# Mutational analysis of a minibinder against CbpM

The target is the bacterial chaperone modulatory protein CbpM: MVHRYFRLEEVLRDLEVDREFVRVLEVEEIIHPKLSSEGETVLSAEDVERVRLARVLMRELEVNLPGVEVVLHLREELLSLQRQFGEILEQLVQELRKELSRR

The starting minibinder is: MSLSPEKEEKLKKFLKLIADFLEAHKAVVEAYKELVFGEGGFFSGGFDTSEELAKFEAKLDKNKKTLEELKEAFKELIQ

Here is the predicted structure of the unmutated complex.
Amino acid sequence: MVHRYFRLEEVLRDLEVDREFVRVLEVEEIIHPKLSSEGETVLSAEDVERVRLARVLMRELEVNLPGVEVVLHLREELLSLQRQFGEILEQLVQELRKELSRR
Amino acid sequence: MSLSPEKEEKLKKFLKLIADFLEAHKAVVEAYKELVFGEGGFFSGGFDTSEELAKFEAKLDKNKKTLEELKEAFKELIQ
Repeated sequence: MVHRYFRLEEVLRDLEVDREFVRVLEVEEIIHPKLSSEGETVLSAEDVERVRLARVLMRELEVNLPGVEVVLHLREELLSLQRQFGEILEQLVQELRKELSRR
Repeated sequence: MSLSPEKEEKLKKFLKLIADFLEAHKAVVEAYKELVFGEGGFFSGGFDTSEELAKFEAKLDKNKKTLEELKEAFKELIQ
């Protein structure tokens, strides 16, 4: 699967953050912007979500930068566990449907 | 429902591990809330969050272990 990328200008507009905010997150290695084939700065969907949450954590909740990285990482670990559990349940449903079809 | 004794035992184990996973996951979520919003957490301006971070990491590790056990039990069930 190809990951979707978003142009930096769109992210700045949509999330109402400035370039300096994004640059701070990049310097602290909270996000990792890339260059498109056309030379534009782009962010992965995962990094856009990190920018969005970092904005809330820092501006509204006064979390410092080291705390932002920890909170984001731990949230992502929680979501990964939930996704893996959901995949098991989906497989279970598929197995149950197969069994009921045989009856 | 006509399950063999072996299949029934595997199903009971699987269902118990679902409960264990969910209980461990609830503990992780509560520890996360304390880390972010609690008295020694990020929102309270705590200078040292190491205790709450350690509590969270311990519960996260346990939750990962229950997930791995659940994965193994599921594989045994559907063989």

All structures and binding changes described here are computed predictions, not laboratory measurements.

## F56Y

Binder residue F56, in helix 2, has no assignable contacts because the starting design cannot be placed reliably on CbpM. F56Y yields a far tighter predicted binder and becomes the baseline, the design on which further mutations are made. Y56 lies against target L74 and hydrogen bonds to its backbone, suggesting that the added hydroxyl anchors the ring.

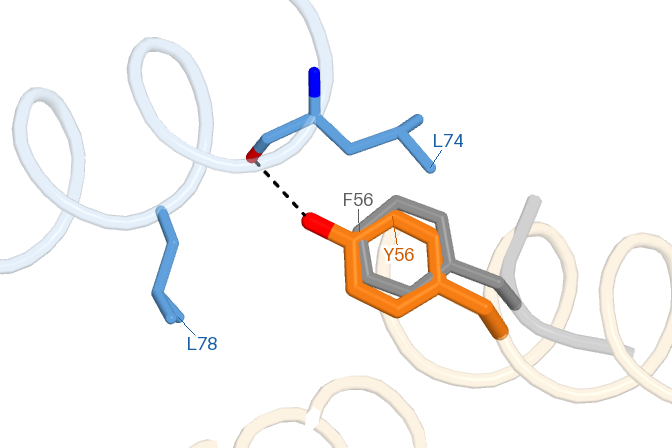
F56Y beside target L74 and L78, with the old side chain gray, the new one orange and target residues blue. These views use one predicted model apiece and draw its polar contacts as dashes; only those that persist from model to model count as bonds in the text.

## K26G+S44G+L60H

Binder L60 touches target E77, while K26 and S44 lack stable contacts. Swapped into the baseline, K26G+S44G+L60H boosts predicted binding and is carried forward. H60 meets target E77 and L81, G44 forms a backbone hydrogen bond with target L61, and binder K64 loses its salt bridge to E77. Glycine may help the loop settle, although no mutation is isolated.

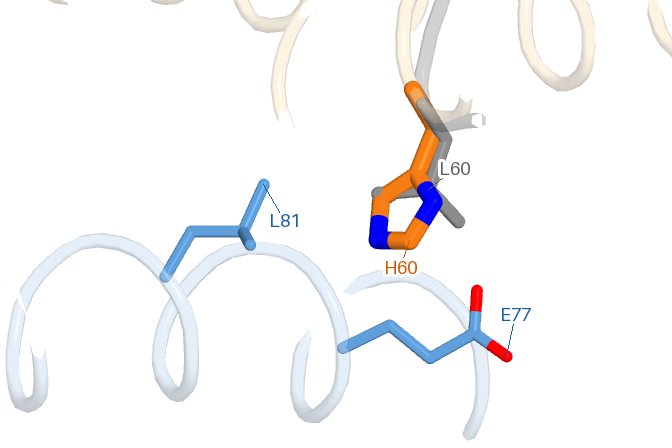
L60H beside target E77 and L81.

## G40S

Consider G40S, at a loop position without persistent target contact. It hurts predicted binding and is discarded. S40 gains no partner, while binder G44 and G45 lose backbone hydrogen bonds to target L61 and E62. In this sequence context, serine probably shifts the loop.

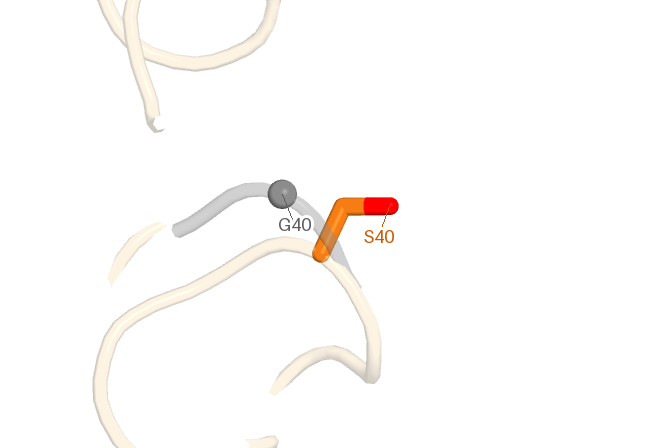
G40S, with no target residue close enough to show.

## F14S+F43I+L70Q

Binder F14 contacts target I88, F43 contacts L61, and L70 contacts F85 and I88. Of the baseline and the F14S+F43I+L70Q variant, the better predicted binder is the baseline, by far. No reliable complex emerges, plausibly because serine and glutamine cover a hydrophobic surface poorly.

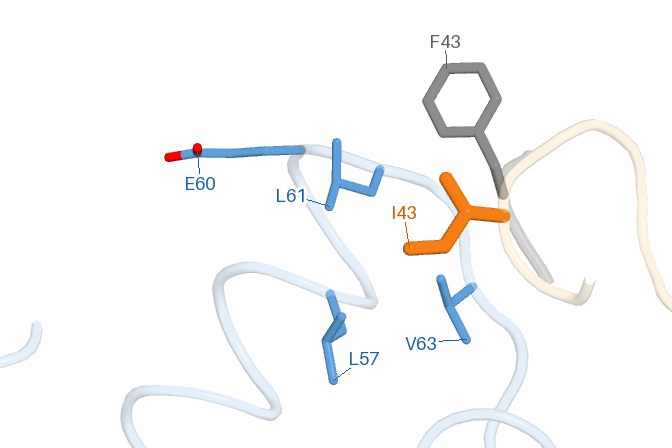
F43I beside target L57, E60, L61 and V63.

## V36Y+L67M+K71I

Binder V36 touches target V71, L67 meets L81, Q84 and F85, and K71 contacts I88 and hydrogen bonds to Q84. V36Y+L67M+K71I yields a far looser predicted binder, with no dependable placement. Tyrosine may crowd V71, and isoleucine cannot supply lysine's side-chain hydrogen bond.

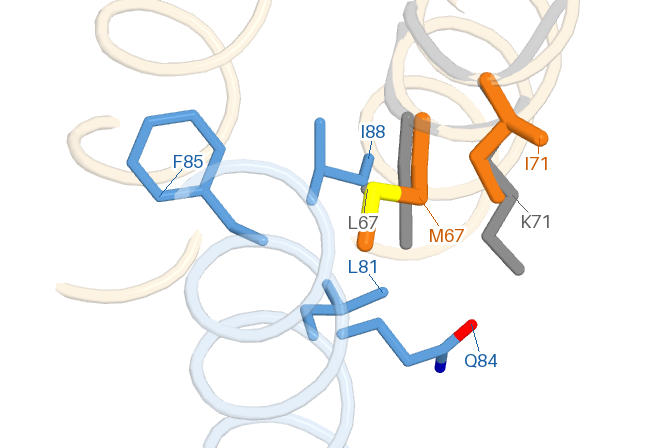
L67M+K71I laid onto the earlier design's pose, beside target L81, Q84, F85 and I88.

## V28I+F43W+G45R

Binder V28 and F43 touch target L78 and L61 respectively, while G45 shares a backbone hydrogen bond with E62. Introduced into the baseline, V28I+F43W+G45R impairs predicted binding. I28 keeps its contact and W43 additionally reaches target V63, but the backbone bonds at binder positions 44 and 45 disappear. Replacing the flexible glycine may distort the loop.

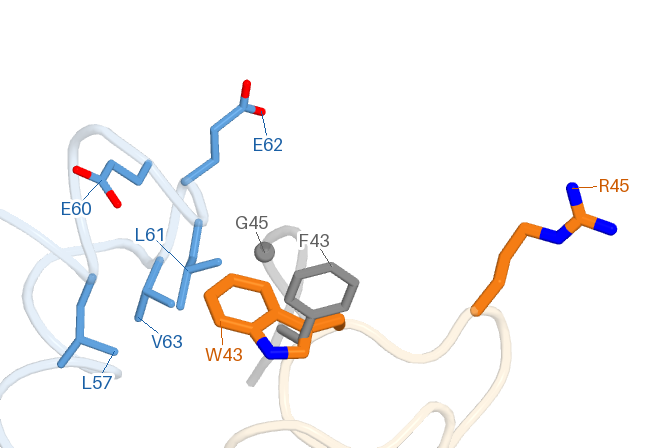
F43W+G45R beside target L61, E62 and V63.

## L22Y+F42W+L70I

In L22Y+F42W+L70I, both replaced leucines contact target F85, with L70 also reaching I88, while binder F42 covers target V63, G67, V70 and V71. The combination greatly hurts predicted binding. Its contacts cannot be assigned, but the larger aromatics may overfill their sites.

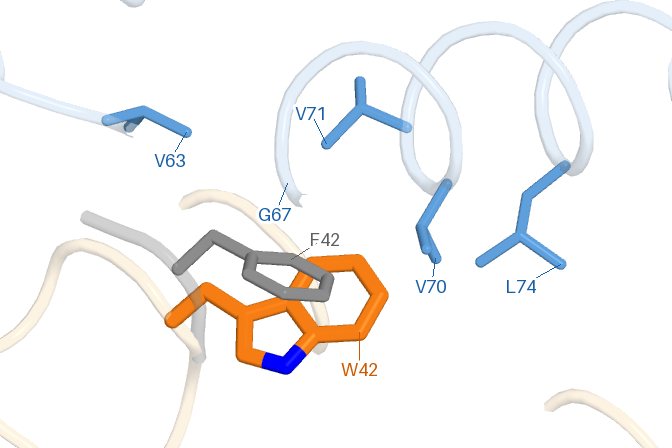
F42W beside target V63, G67, V70, V71 and L74.

## F21G+L35I+I78T

Binder F21 rests against target L81 and F85, L35 grazes L74, and I78 meets E95. Between the baseline and F21G+L35I+I78T, the prediction strongly favors the baseline. The variant finds no clear binding mode, and removing the F21 ring plausibly leaves a hydrophobic gap.

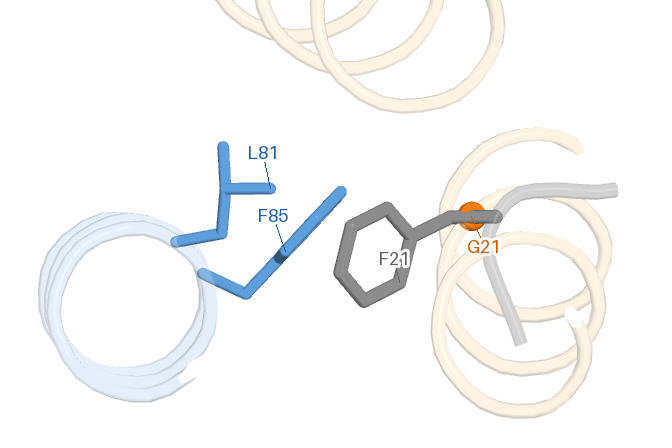
F21G beside target L81 and F85.

## F21E+F37V+K64N

Binder F21 contacts target L81 and F85, F37 touches L61, and K64 touches L81. Applied to this binder, F21E+F37V+K64N yields much weaker predicted binding and an uncertain geometry. The cost of burying glutamate against nonpolar residues is one likely contributor.

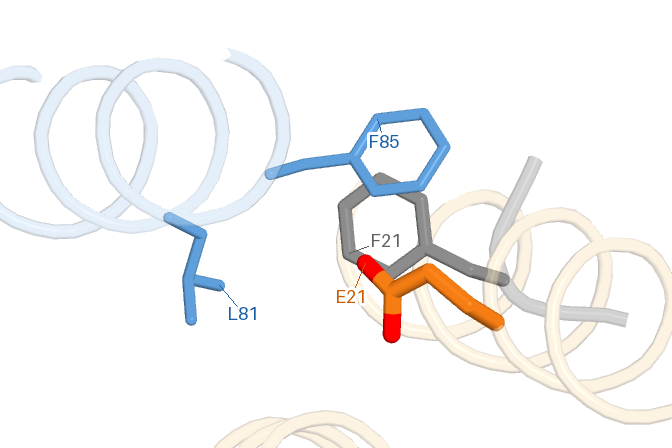
F21E beside target L81 and F85.

## H25L

Binder H25 lies against target L78 and Q82 and hydrogen bonds to the latter. Swapped into the baseline, H25L severely impairs predicted binding, leaving no trustworthy pose. Leucine's side chain cannot hydrogen bond, so this single mutation suggests that Q82 needs a polar partner despite its hydrophobic surroundings.

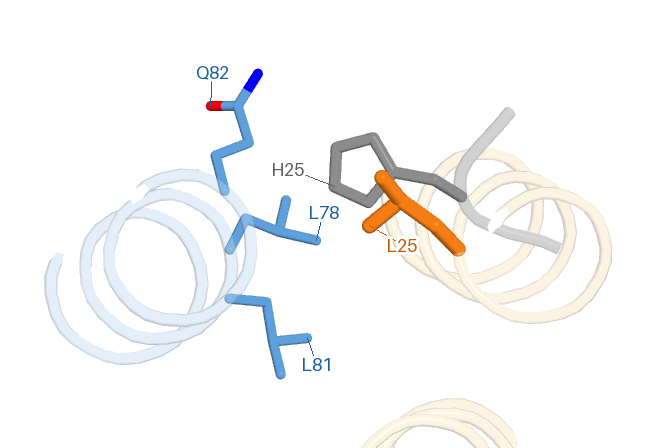
H25L beside target L78, L81 and Q82.

## Y32W+N63I+F74H

Consider Y32W+N63I+F74H. Binder Y32 spans target V71, L74, R75 and L78, N63 touches L81, and F74 meets I88, Q91 and L92. The mutations hurt predicted binding greatly, and the variant cannot be positioned with confidence. Tryptophan may fit the tyrosine site poorly, while histidine offers less nonpolar surface than phenylalanine.

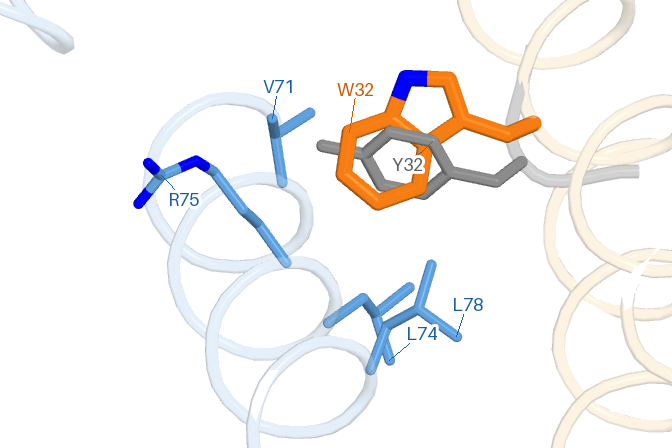
Y32W beside target V71, L74, R75 and L78.

## F21W+E57N+F74L

Binder F21 covers target L81 and F85, F74 covers I88, Q91 and L92, and E57 sits near the like-charged E77. Of the baseline and F21W+E57N+F74L, the baseline is expected to bind far better. No reliable interface remains, so resizing the aromatic residues may cost more than any relief of charge repulsion returns.

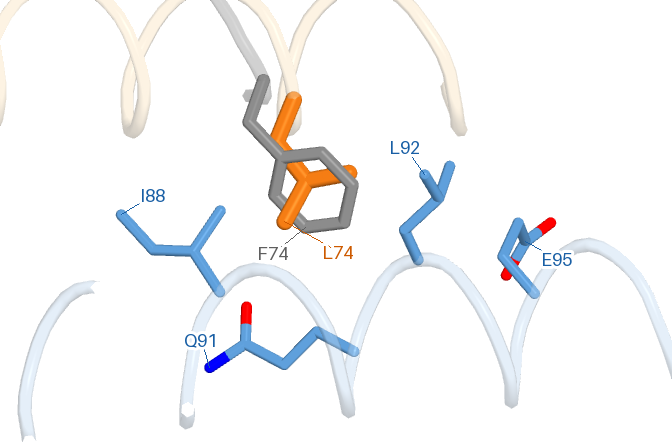
F74L beside target I88, Q91, L92 and E95.

## E39L+G40S+A58V

Binder E39, G40 and A58 have no consistent target contacts. E39L+G40S+A58V yields a tighter predicted binder, which becomes the baseline. L39 settles against target V63 and G67, S40 touches target L61 and hydrogen bonds to its backbone, and V58 remains unengaged. Binder Y32 and G41 gain hydrogen bonds to the backbones of target V71 and L61 respectively.

Because G40S alone is unfavorable, its effect appears to depend on context. Leucine may secure the end of helix 1 and bring serine within reach of the target, although the contributions are not separated.

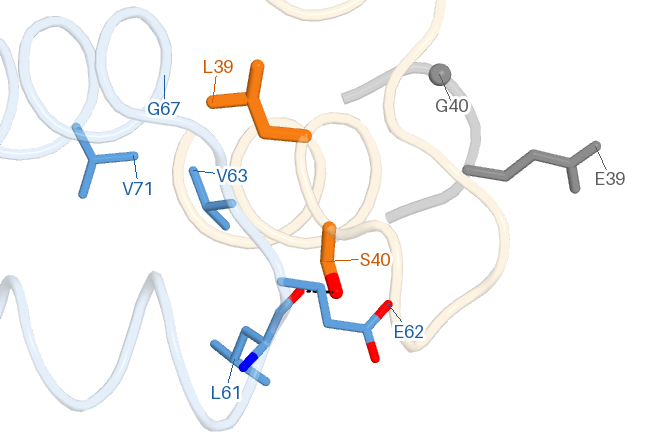
E39L+G40S beside target L61, E62, V63 and G67, with the old binder laid onto the new pose.

## S40N+F42H+K64R

Binder S40 hydrogen bonds to target L61, F42 engages L61 and E62 through packing and backbone hydrogen bonds, and K64 grazes L81. In the new baseline, S40N+F42H+K64R impairs predicted binding. N40 touches L61 without the hydrogen bond, H42 disengages, and R64 remains marginal. Weakened loop anchoring is the likely cause.

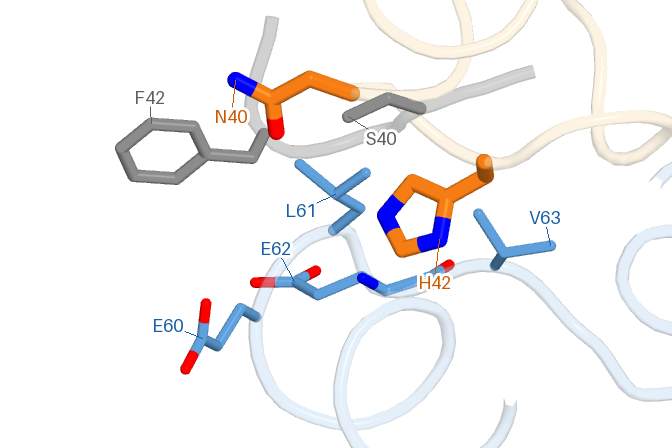
S40N+F42H beside target E60, L61, E62 and V63.

## L39S+S40K+F42Y

L39S+S40K+F42Y alters binder L39, which contacts target V63 and G67, and the loop residues that hold target L61 and E62. It hurts predicted binding. S39 loses stable contact, K40 touches L61 without hydrogen bonding, and Y42 only brushes E62. This segment seems to need both nonpolar packing and a precise loop fit.

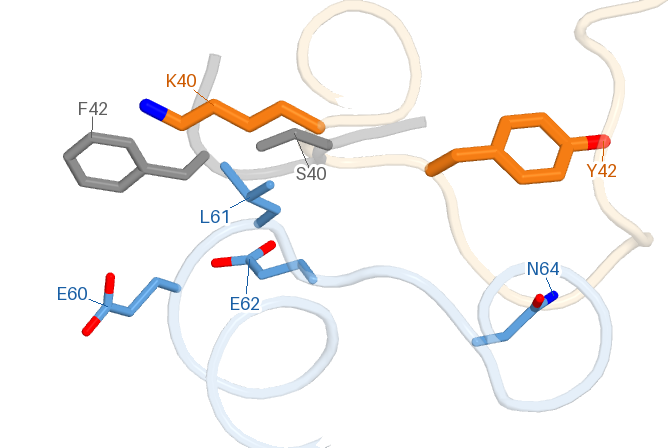
S40K+F42Y beside target E60, L61, E62 and N64, with the old binder laid onto the new pose.

## F14V+F21L+H60F

Binder F14 touches target I88, F21 meets L81 and F85, and H60 meets E77 and L81. Of the baseline and F14V+F21L+H60F, the better predicted binder is the baseline. V14 only grazes target L92, L21 retains F85 alone, and F60 keeps histidine's partners. Binder Y56 also loses a hydrogen bond to target E77. These losses apparently outweigh new contacts near the target's C-terminus.

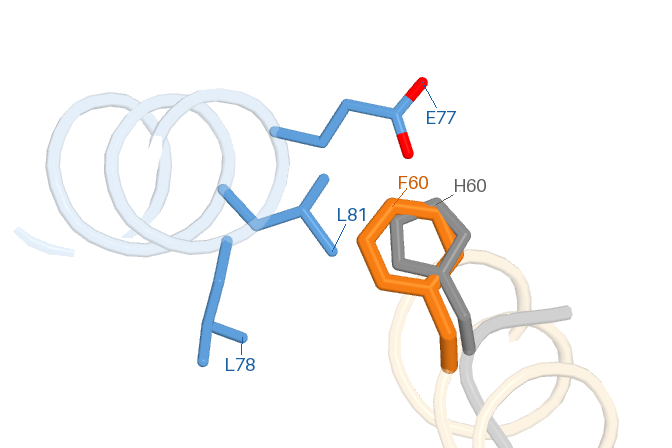
H60F beside target E77, L78 and L81.

## F21Y+L35F+L70I

Binder F21 contacts target L81 and F85, L35 skims V70 and L74, and L70 meets F85 and I88. F21Y+L35F+L70I yields a looser predicted binder. Y21 keeps F85 and hydrogen bonds to the L81 backbone, F35 covers target V70, V71 and L74, and I70 retains its partners. These local contacts do not explain the decline, which may reflect hydrogen bonds lost at binder Y32 and S40.

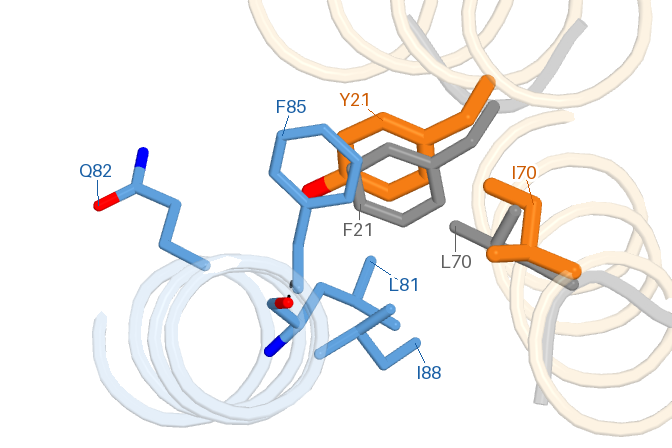
F21Y+L70I beside target L81, Q82, F85 and I88.

## What the predictions favor against CbpM

The best design carries K26G+E39L+G40S+S44G+F56Y+A58V+L60H and is predicted to bind far better than the start, with a confidently modelled interface: MSLSPEKEEKLKKFLKLIADFLEAHGAVVEAYKELVFGLSGFFGGGFDTSEELAKYEVKHDKNKKTLEELKEAFKELIQ

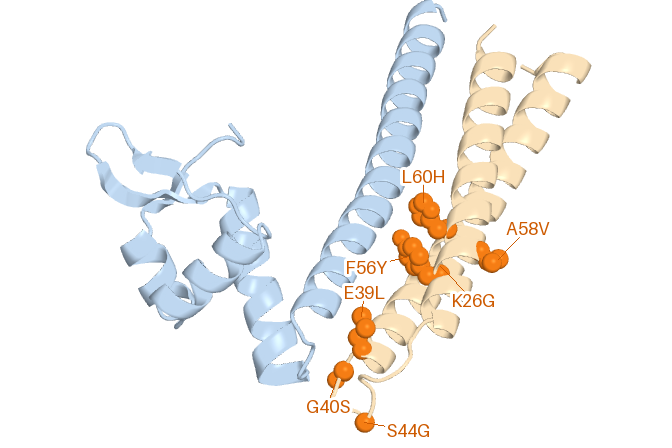
The final complex, with the target pale blue, the binder pale orange and side chains that differ from the start as orange spheres.

The predictions favor hydrophobic side chains of matched size along the target's helical surface. Binder Y32, V36 and Y56 cover the patch formed by target V71, L74 and L78, while binder F14, F21, L22, L70 and F74 cover the stretch from L81 to L92. Polar groups appear to orient this packing. Single mutations support tyrosine at 56, bonded to target L74 and E77, and histidine at 25, bonded to target Q82. Around target L61 to V63, the favored arrangement combines binder L39, S40 and F42 with a glycine-rich loop that pairs backbone with backbone.

The predictions disfavor replacing H25 with leucine or disturbing the loop's hydrogen bonds. Every variant that replaces F21, F42, L70 or F74 also fares worse, although each carries other mutations. Extra bulk or new contacts offer no predicted benefit when established anchors are lost in exchange.